# Mutating a minibinder against a phage tail protein

The target is a phage tail protein from Enterobacteriaceae, possibly a single domain of it.

Target sequence: MGAFGLGREITESVPLNTMSESYPSSFIWSVEDASYMGVSGSQSITSIVIARGGRPTRIHQIYTLGRTFFSYRTPTGWLYQEAYTTGNTTKASDGTLKAASPVARIVTSRDACQRADVAEDGFSWCGCGTANTEAEGITLSRLDVGIYVLAGSAGLASEGWQLLPPMDPGGMGELGVVEAEQTESGGLTIRLFKQKYILSGEGEIIKTKGEPMDVPANSWIDVRLDMPDDSLFNQRMSQEPQR

Starting binder sequence: SEEERRELLRRMRRDYRAFKREKREARRRGEFDPAKAFFKMRAFFAEIYPNLPPEGLELLKKLFREFR

Computed backbone of the complex, before any changes:
């Protein structure tokens, strides 16, 4: 038989964050609150421990989430870093991997949407739309024609782009006018209107809001979000970068 | 800084040109789906370029209008 835990199923939880710097090299399993590595709540974690003269290193897998972490011992405790994988990155055109920002895609309903690609590339359904991994935990519901409610975020992103209207994928431009209203608690109401053109008193054509409209079947609204500090992604992003 | 903004804009233009090249190659292969190509490009920029200065936001809007 191999050393402790080697060559057999591991059934007894071993503490990770309080592990001694002298803990022997081993294969272990742990069930504990994983907030110290930026993952909310109790998690089931398998790990490899590599002992080395008071400076051990470890490799962790949260196998129920498919997330991978490295950790190492410092004088003040364990420091954790999440690996970039295909599950939490998008490949740029030059082949580099980049973390994505939190985004929601709004459609009228799952059944009304003709775009299968609305739920591709890391986006999963969460009501009348989809969200990427960075926005995990939000919900989307349709309140009325052209009125959509997004819950679970901290609101619209504070900088950069916030809203993209549904656009014609053949390049004919925007298919409506989109607005958002944010509450103090971060709840969002997204409103979509038809484009309307009126003639000004000076003879100019002015684009304005028309009647409410639902998202066209061949397009979607993009919303960029801030997520709560306690979201899984923001906790991971709040770890000090190794810079 | 001004240099950081210039580098950001150059990266955005480079990525955009790659999507246009991919679109041309897909057309050549007979696999052309203009709606999918547009939304693939839009999705990439929406996710990867989150903190755009005003110059970056204007470039983004221009690139979306010009994608053919």
């Amino acid at each position: 038989m191999g050393a402790f835990g080697l060559g057999r199923e591991i059934t007894e939880s071993v503490p990770l964050n309080t592990m001694s710097e002298s803990y022997p090299s081993s294969f272990i399993w742990s069930v504990e609150d994983a907030s110290y590595m930026g993952v909310s709540g109790s998690q089931s974690i398998t790990s490899i421990v590599i002992a080395r003269g008071g400076r051990p290193t470890r490799i962790h897998q949260i196998y129920t989430l498919g997330r991978t972490f490295f950790s190492y011992r410092t004088p003040t405790g364990w420091l954790y870093q999440e690996a970039y994988t295909t599950g939490n990155t998008t490949k740029a055109s030059d082949g580099t991997l980049k973390a994505a920002s939190p985004v929601a895609r709004i459609v009228t309903s799952r059944d009304a949407c003709q775009r299968a690609d609305v739920a591709e590339d890391g986006f999963s359904w969460c009501g009348c739309g989809t969200a990427n991994t960075e926005a995990e935990g939000i919900t989307l519901s349709r309140l009325d024609v052209g009125i959509y409610v997004l819950a679970g975020s901290a609101g619209l992103a504070s900088e950069g782009w916030q809203l993209l209207p549904p656009m014609d994928p053949g390049g004919m431009g925007e298919l409506g006018v989109v607005e958002a209203e944010q509450t103090e608690s971060g709840g969002l109401t997204i409103r979509l209107f038809k484009q309307k053109y009126i003639l000004s008193g000076e003879g100019e054509i002015i684009k304005t809001k028309g009647e409410p409209m639902d998202v066209p079947a061949n397009s979607w609204i993009d919303v960029r979000l801030d997520m709560p500090d306690d979201s899984l992604f923001n906790q991971r992003m709040s770890q000090e970068p190794q810079r | 800084s001004e240099e950081e903004r210039r580098e950001l804009l150059r990266r955005m233009r480079r990525d955009y040109r790659a999507f246009k090249r991919e679109k041309r190659e897909a057309r050549r292969r007979g696999e052309f789906d203009p709606a999918k190509a547009f939304f693939k490009m839009r999705a990439f920029f929406a996710e990867i370029y989150p903190n755009l200065p005003p110059e970056g936001l204007e470039l983004l809007k221009k690139l979306f209008r010009e994608f053919r």

All structures and binding outcomes here are computational estimates, and none has been measured.

## The binder's helix 2, loop and helix 3

What happens when the binder's helix 2 is mutated from R to L at position 42?

Prediction: Computed binding goes down. Leucine replaces a long, positively charged side chain with a shorter hydrophobic one. Neither design can be placed reliably on the target, so there are no contacts to explain the drop. The starting design remains the parent, the best design so far and the one each mutant is built from and compared with.

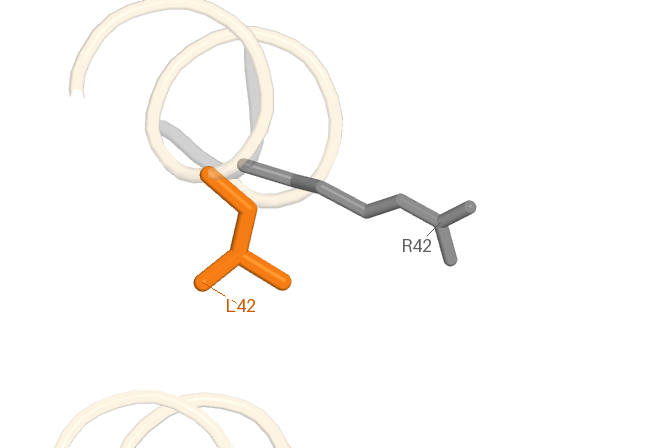
R to L at position 42, with the old binder laid onto the new pose, the old side chain in gray and the new one in orange; target residues, blue in the close-ups, are too distant to be drawn here. In every panel, a dashed line is a polar contact in that particular model; the description keeps to bonds found in a majority of the models.

How does the binder respond to P to N at position 50, in a loop?

Prediction: This mutant is a poorer predicted binder, and the parent stays. Proline restricts the backbone, so asparagine may loosen the loop, but without a dependable pose for either design that is only a guess.

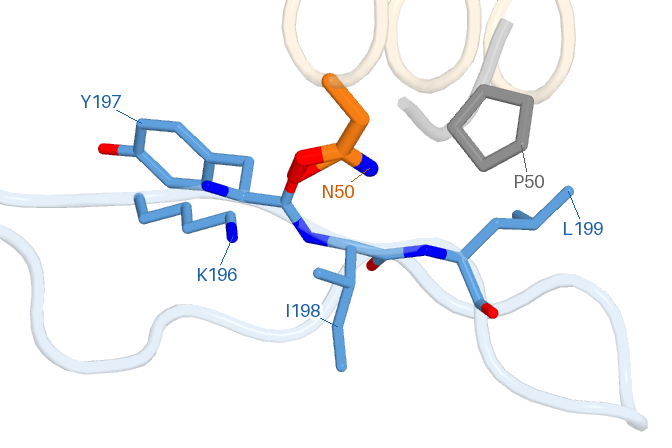
P to N at position 50, with the old binder laid onto the new pose, beside target K196, Y197, I198 and L199.

What does F to M at position 64 do in helix 3?

Prediction: The modelled interaction gets much stronger. The parent has no clear placement, whereas the mutant settles onto the target with its M64 against target L164 and M167. Methionine is hydrophobic like phenylalanine but slimmer and more flexible, so it may fit this nonpolar patch where a rigid ring cannot. This mutant becomes the parent.

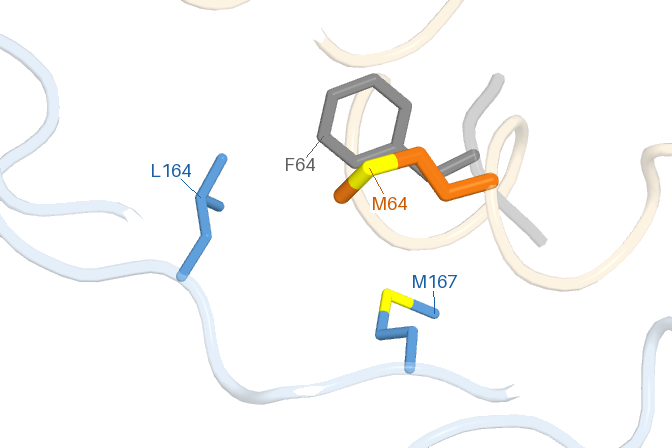
F to M at position 64, with target L164 and M167.

## Side chains along the helices and loop

What follows from F to L at position 39, in helix 2?

Prediction: Predicted binding is far weaker. The parent's F39 rests against target R115, P169, S219 and W220, while the mutant has no reliable pose. Leucine keeps the hydrophobic character, which suggests that the size and flat face of the ring matter in this spot. F39 stays.

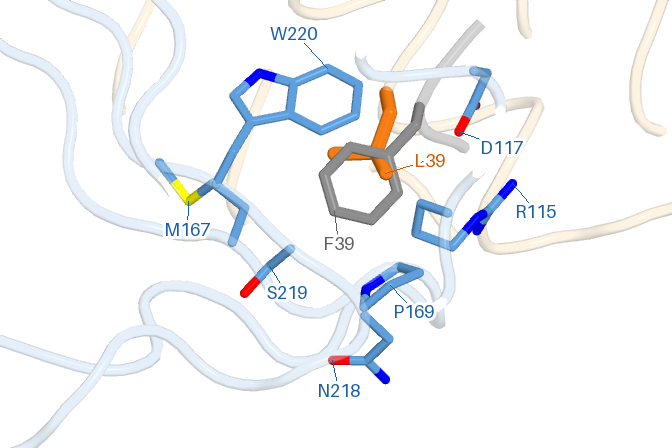
F to L at position 39, among target residues including R115, P169, S219 and W220.

How does A to G at position 46, further along helix 2, fare?

Prediction: By the model, this mutant is much less likely to bind, and it is set aside. The parent's A46 touches target W161 and hydrogen bonds to it through its own backbone. Glycine could make the same bond, yet the binder's placement becomes uncertain. Losing the methyl group probably costs both packing and helix stability.

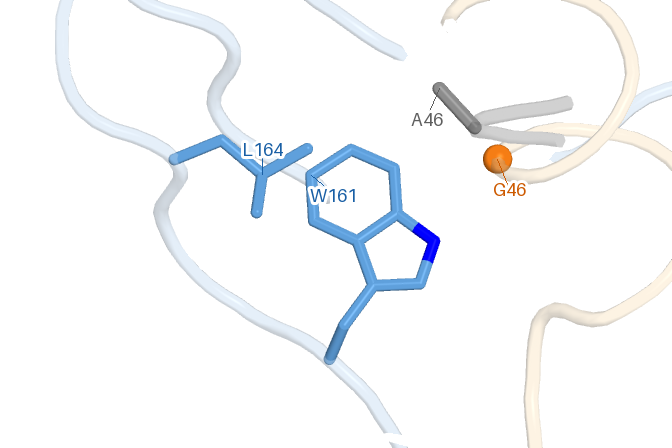
A to G at position 46, with target W161 and L164.

What about F to N at position 39?

Prediction: The modelled interaction gets weaker, so the parent is unchanged. The binder's N39 still contacts target W220 and forms a hydrogen bond with target D117, but it gives up the ring's packing with R115, P169 and S219. The new bond may partly compensate, which could explain why polar asparagine costs less than leucine does.

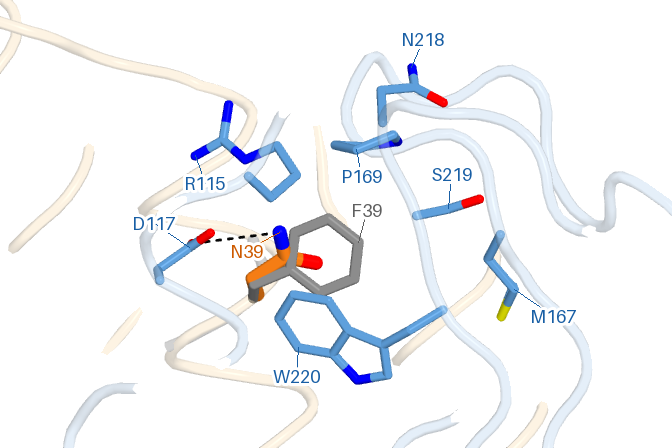
F to N at position 39, with target residues including R115, D117, P169 and W220.

What is the effect of R to N at position 65, in helix 3?

Prediction: Computed binding goes down sharply. The parent's R65 lies against target M167 and forms a salt bridge with target E174, and the mutant cannot be placed with confidence. Short, neutral asparagine presumably supplies neither the reach for that packing nor the charge for that pairing. R65 is retained.

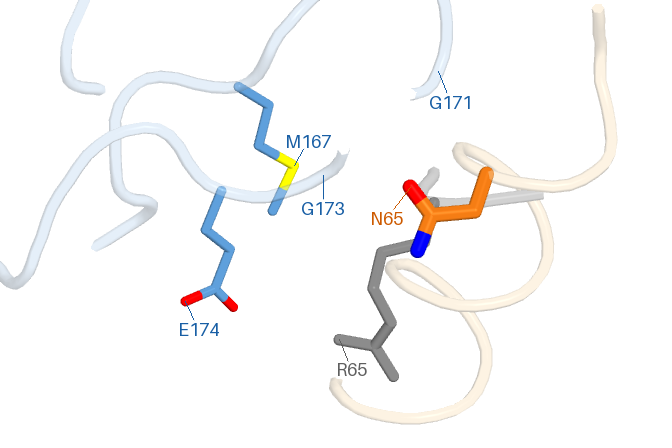
R to N at position 65, with target M167, G171, G173 and E174.

How does R to K at position 42 compare with the parent?

Prediction: It is a far poorer predicted binder and is not kept. The parent's R42 hydrogen bonds to the backbone of target L164, P165 and W220, leans on L164, and makes a salt bridge with target D222. Lysine preserves the charge, but no dependable pose remains. The likely reason is that arginine's flat guanidinium group donates hydrogen bonds across a wider span than lysine's amine can cover.

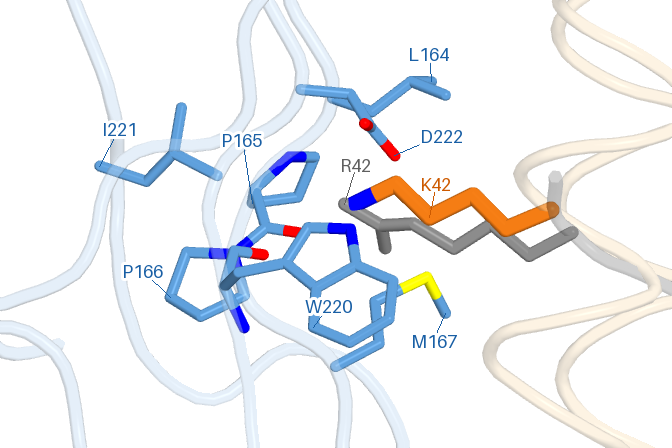
R to K at position 42, with the mutant laid onto the parent's pose, near target residues including L164, P165, W220 and D222.

What comes of P to W at position 50, in the loop?

Prediction: Predicted binding is much weaker, and P50 stays. This proline nestles against target S101 and R224, while its backbone hydrogen bonds to R224 and to the backbone of target W161. With tryptophan, the binder has no settled placement. The bulky ring may crowd this close approach, or the loop may lose the shape that lines up its backbone.

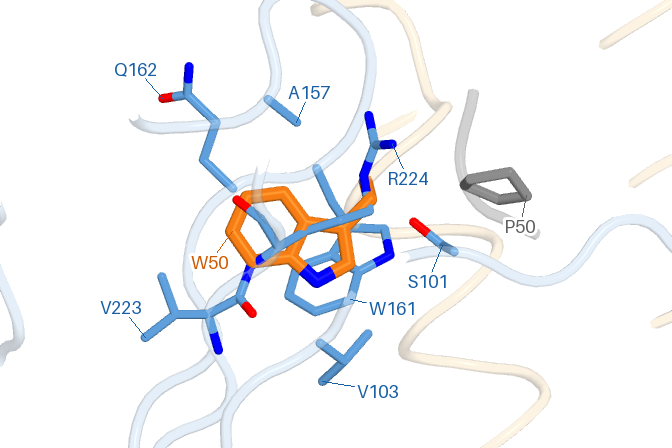
P to W at position 50, with the mutant laid onto the parent's pose, near target residues including S101, W161 and R224.

## The N-terminal part of helix 2

What does P to Q at position 34 change?

Prediction: Computed binding goes up. The parent's P34 only grazes target P169, whereas Q34 hydrogen bonds to that residue's backbone. Glutamine's amide can donate to a backbone carbonyl, which proline cannot do, and this plausibly accounts for the gain. The new parent carries Q34 and M64.

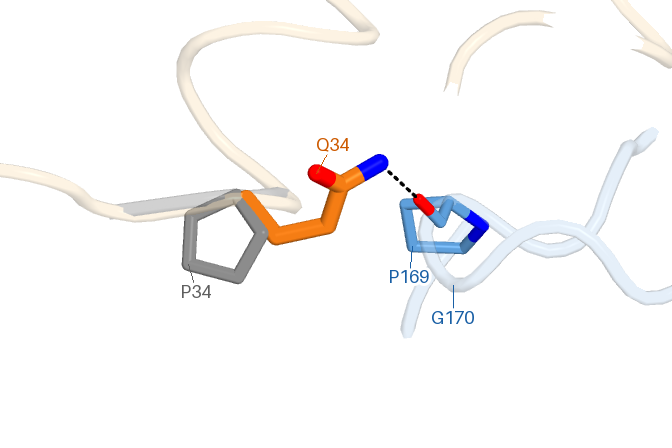
P to Q at position 34, with target P169 and G170.

With Q34 in place, how does F to L at position 39 turn out?

Prediction: The modelled interaction gets much weaker, and the mutation is dropped. This time a pose survives, with the binder's L39 touching target R115, P169 and W220 but missing S219, which phenylalanine reaches. Elsewhere, binder Q34 gains contact with target G170, and binder R65 loses its salt bridge to target E174. The smaller side chain may fill the site less well and shift how the whole binder sits.

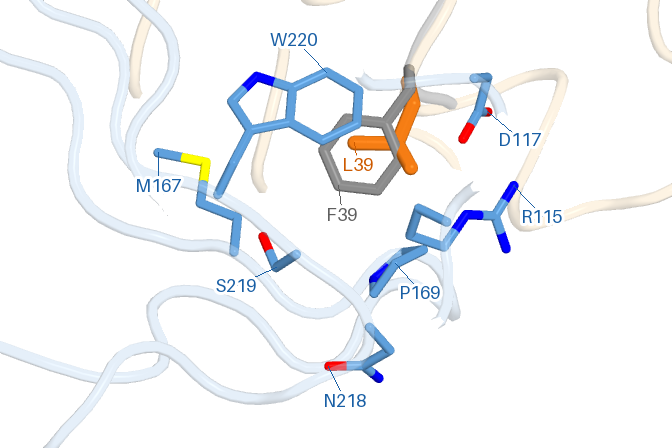
F to L at position 39 in the Q34 parent, with target residues including R115, P169, S219 and W220.

What happens with A to R at position 35?

Prediction: The mutant is far less likely to bind, by the model. Both side chains sit against target P169, and the backbone of R35 adds a hydrogen bond to target R115, so the contacts alone do not explain the loss. A large positive side chain near R115 may bring repulsion or crowding. The parent keeps A35.

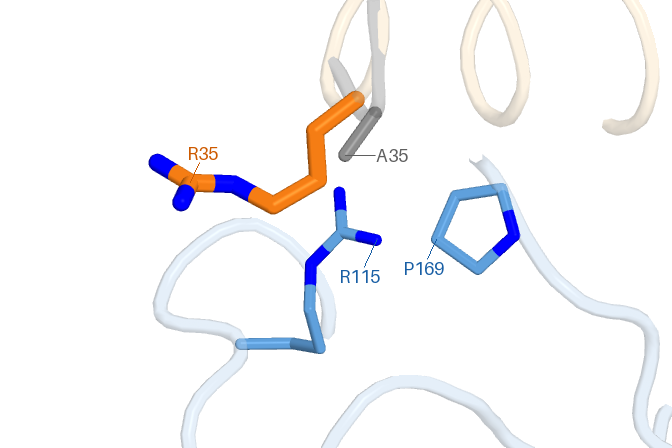
A to R at position 35, with target R115 and P169.

## The rest of helix 2, and helix 1

How does the binder respond to A to L at position 46?

Prediction: Predicted binding is stronger. The binder's L46 keeps alanine's backbone hydrogen bond and packing with target W161, and it also reaches target L164 and D222. Binder R42 loses its hydrogen bond to the L164 backbone, but the added packing seems to outweigh that. Together with the glycine result, this suggests a site with room for a larger, helix-friendly hydrophobic residue. L46 joins Q34 and M64 in the parent.

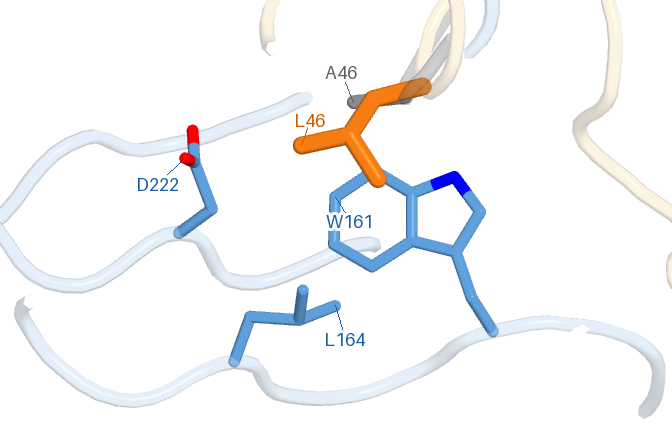
A to L at position 46, with target W161, L164 and D222.

What is the result of R to G at position 42?

Prediction: Computed binding falls steeply, and R42 is kept. In this parent, the arginine hydrogen bonds to the backbone of target P165 and W220 and pairs with the charge of target D222. The mutant lacks a trustworthy pose, probably because glycine removes all of these side-chain interactions and may also destabilize the helix.

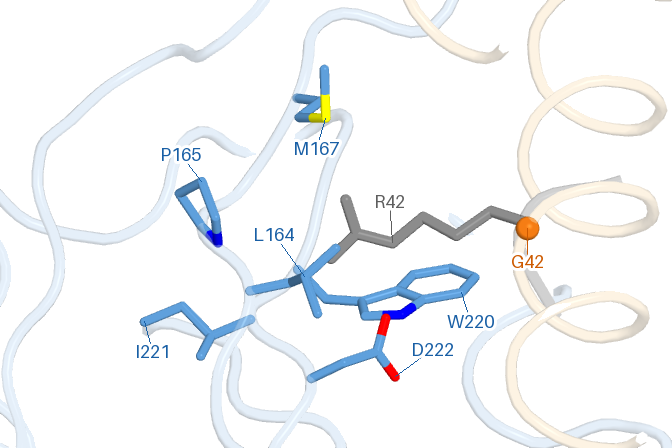
R to G at position 42, with the mutant laid onto the parent's pose, near target residues including P165, W220 and D222.

What does R to N at position 11 do in helix 1?

Prediction: The modelled interaction stays about the same. Neither arginine nor asparagine makes lasting contact with the target from this position, which likely explains the indifference. The mutation is not carried forward.

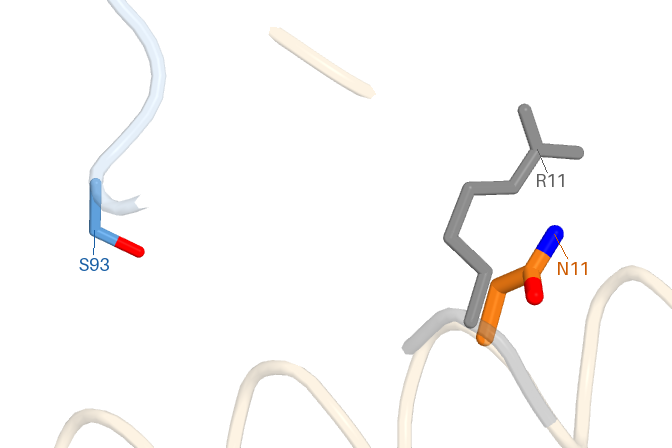
R to N at position 11, with target S93.

## The whole interface

The best design combines P to Q at position 34, A to L at position 46 and F to M at position 64. It is a far better predicted binder than the starting design, and its interface is modelled with confidence.

Best binder sequence: SEEERRELLRRMRRDYRAFKREKREARRRGEFDQAKAFFKMRAFFLEIYPNLPPEGLELLKKLMREFR

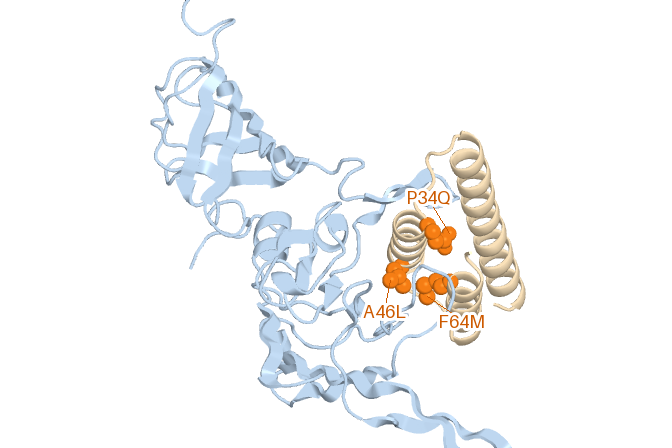
The final complex, with the target in pale blue, the binder in pale orange and the side chains that differ from the start as orange spheres.

What does this target want from a binder?

The predictions favor an interface carried by helix 2, with support from the loop and helix 3. At its center they favor arginine at binder position 42, which pairs with target D222 and hydrogen bonds to the nearby backbone, and phenylalanine at 39, whose ring meets target P169 and W220. Fitted hydrophobic side chains do well around target W161, L164 and M167, namely leucine at binder position 46 and flexible methionine at 64.

Around these, the predictions favor a hydrogen bond donor such as glutamine at binder position 34, small alanine at 35, proline at 50 and long, positive arginine at 65. Binder F38 contacts target M167 and P169, and binder E47 contacts target A100, but their preferences are untested.

The changes to avoid, by the model, are replacing R42 even with lysine, giving up the ring at 39, putting glycine at 46, shortening 65 to asparagine, and introducing arginine at 35 or tryptophan or asparagine at 50. Matching charge or hydrophobicity alone appears insufficient, since predicted binding also seems to depend on each side chain's shape and reach.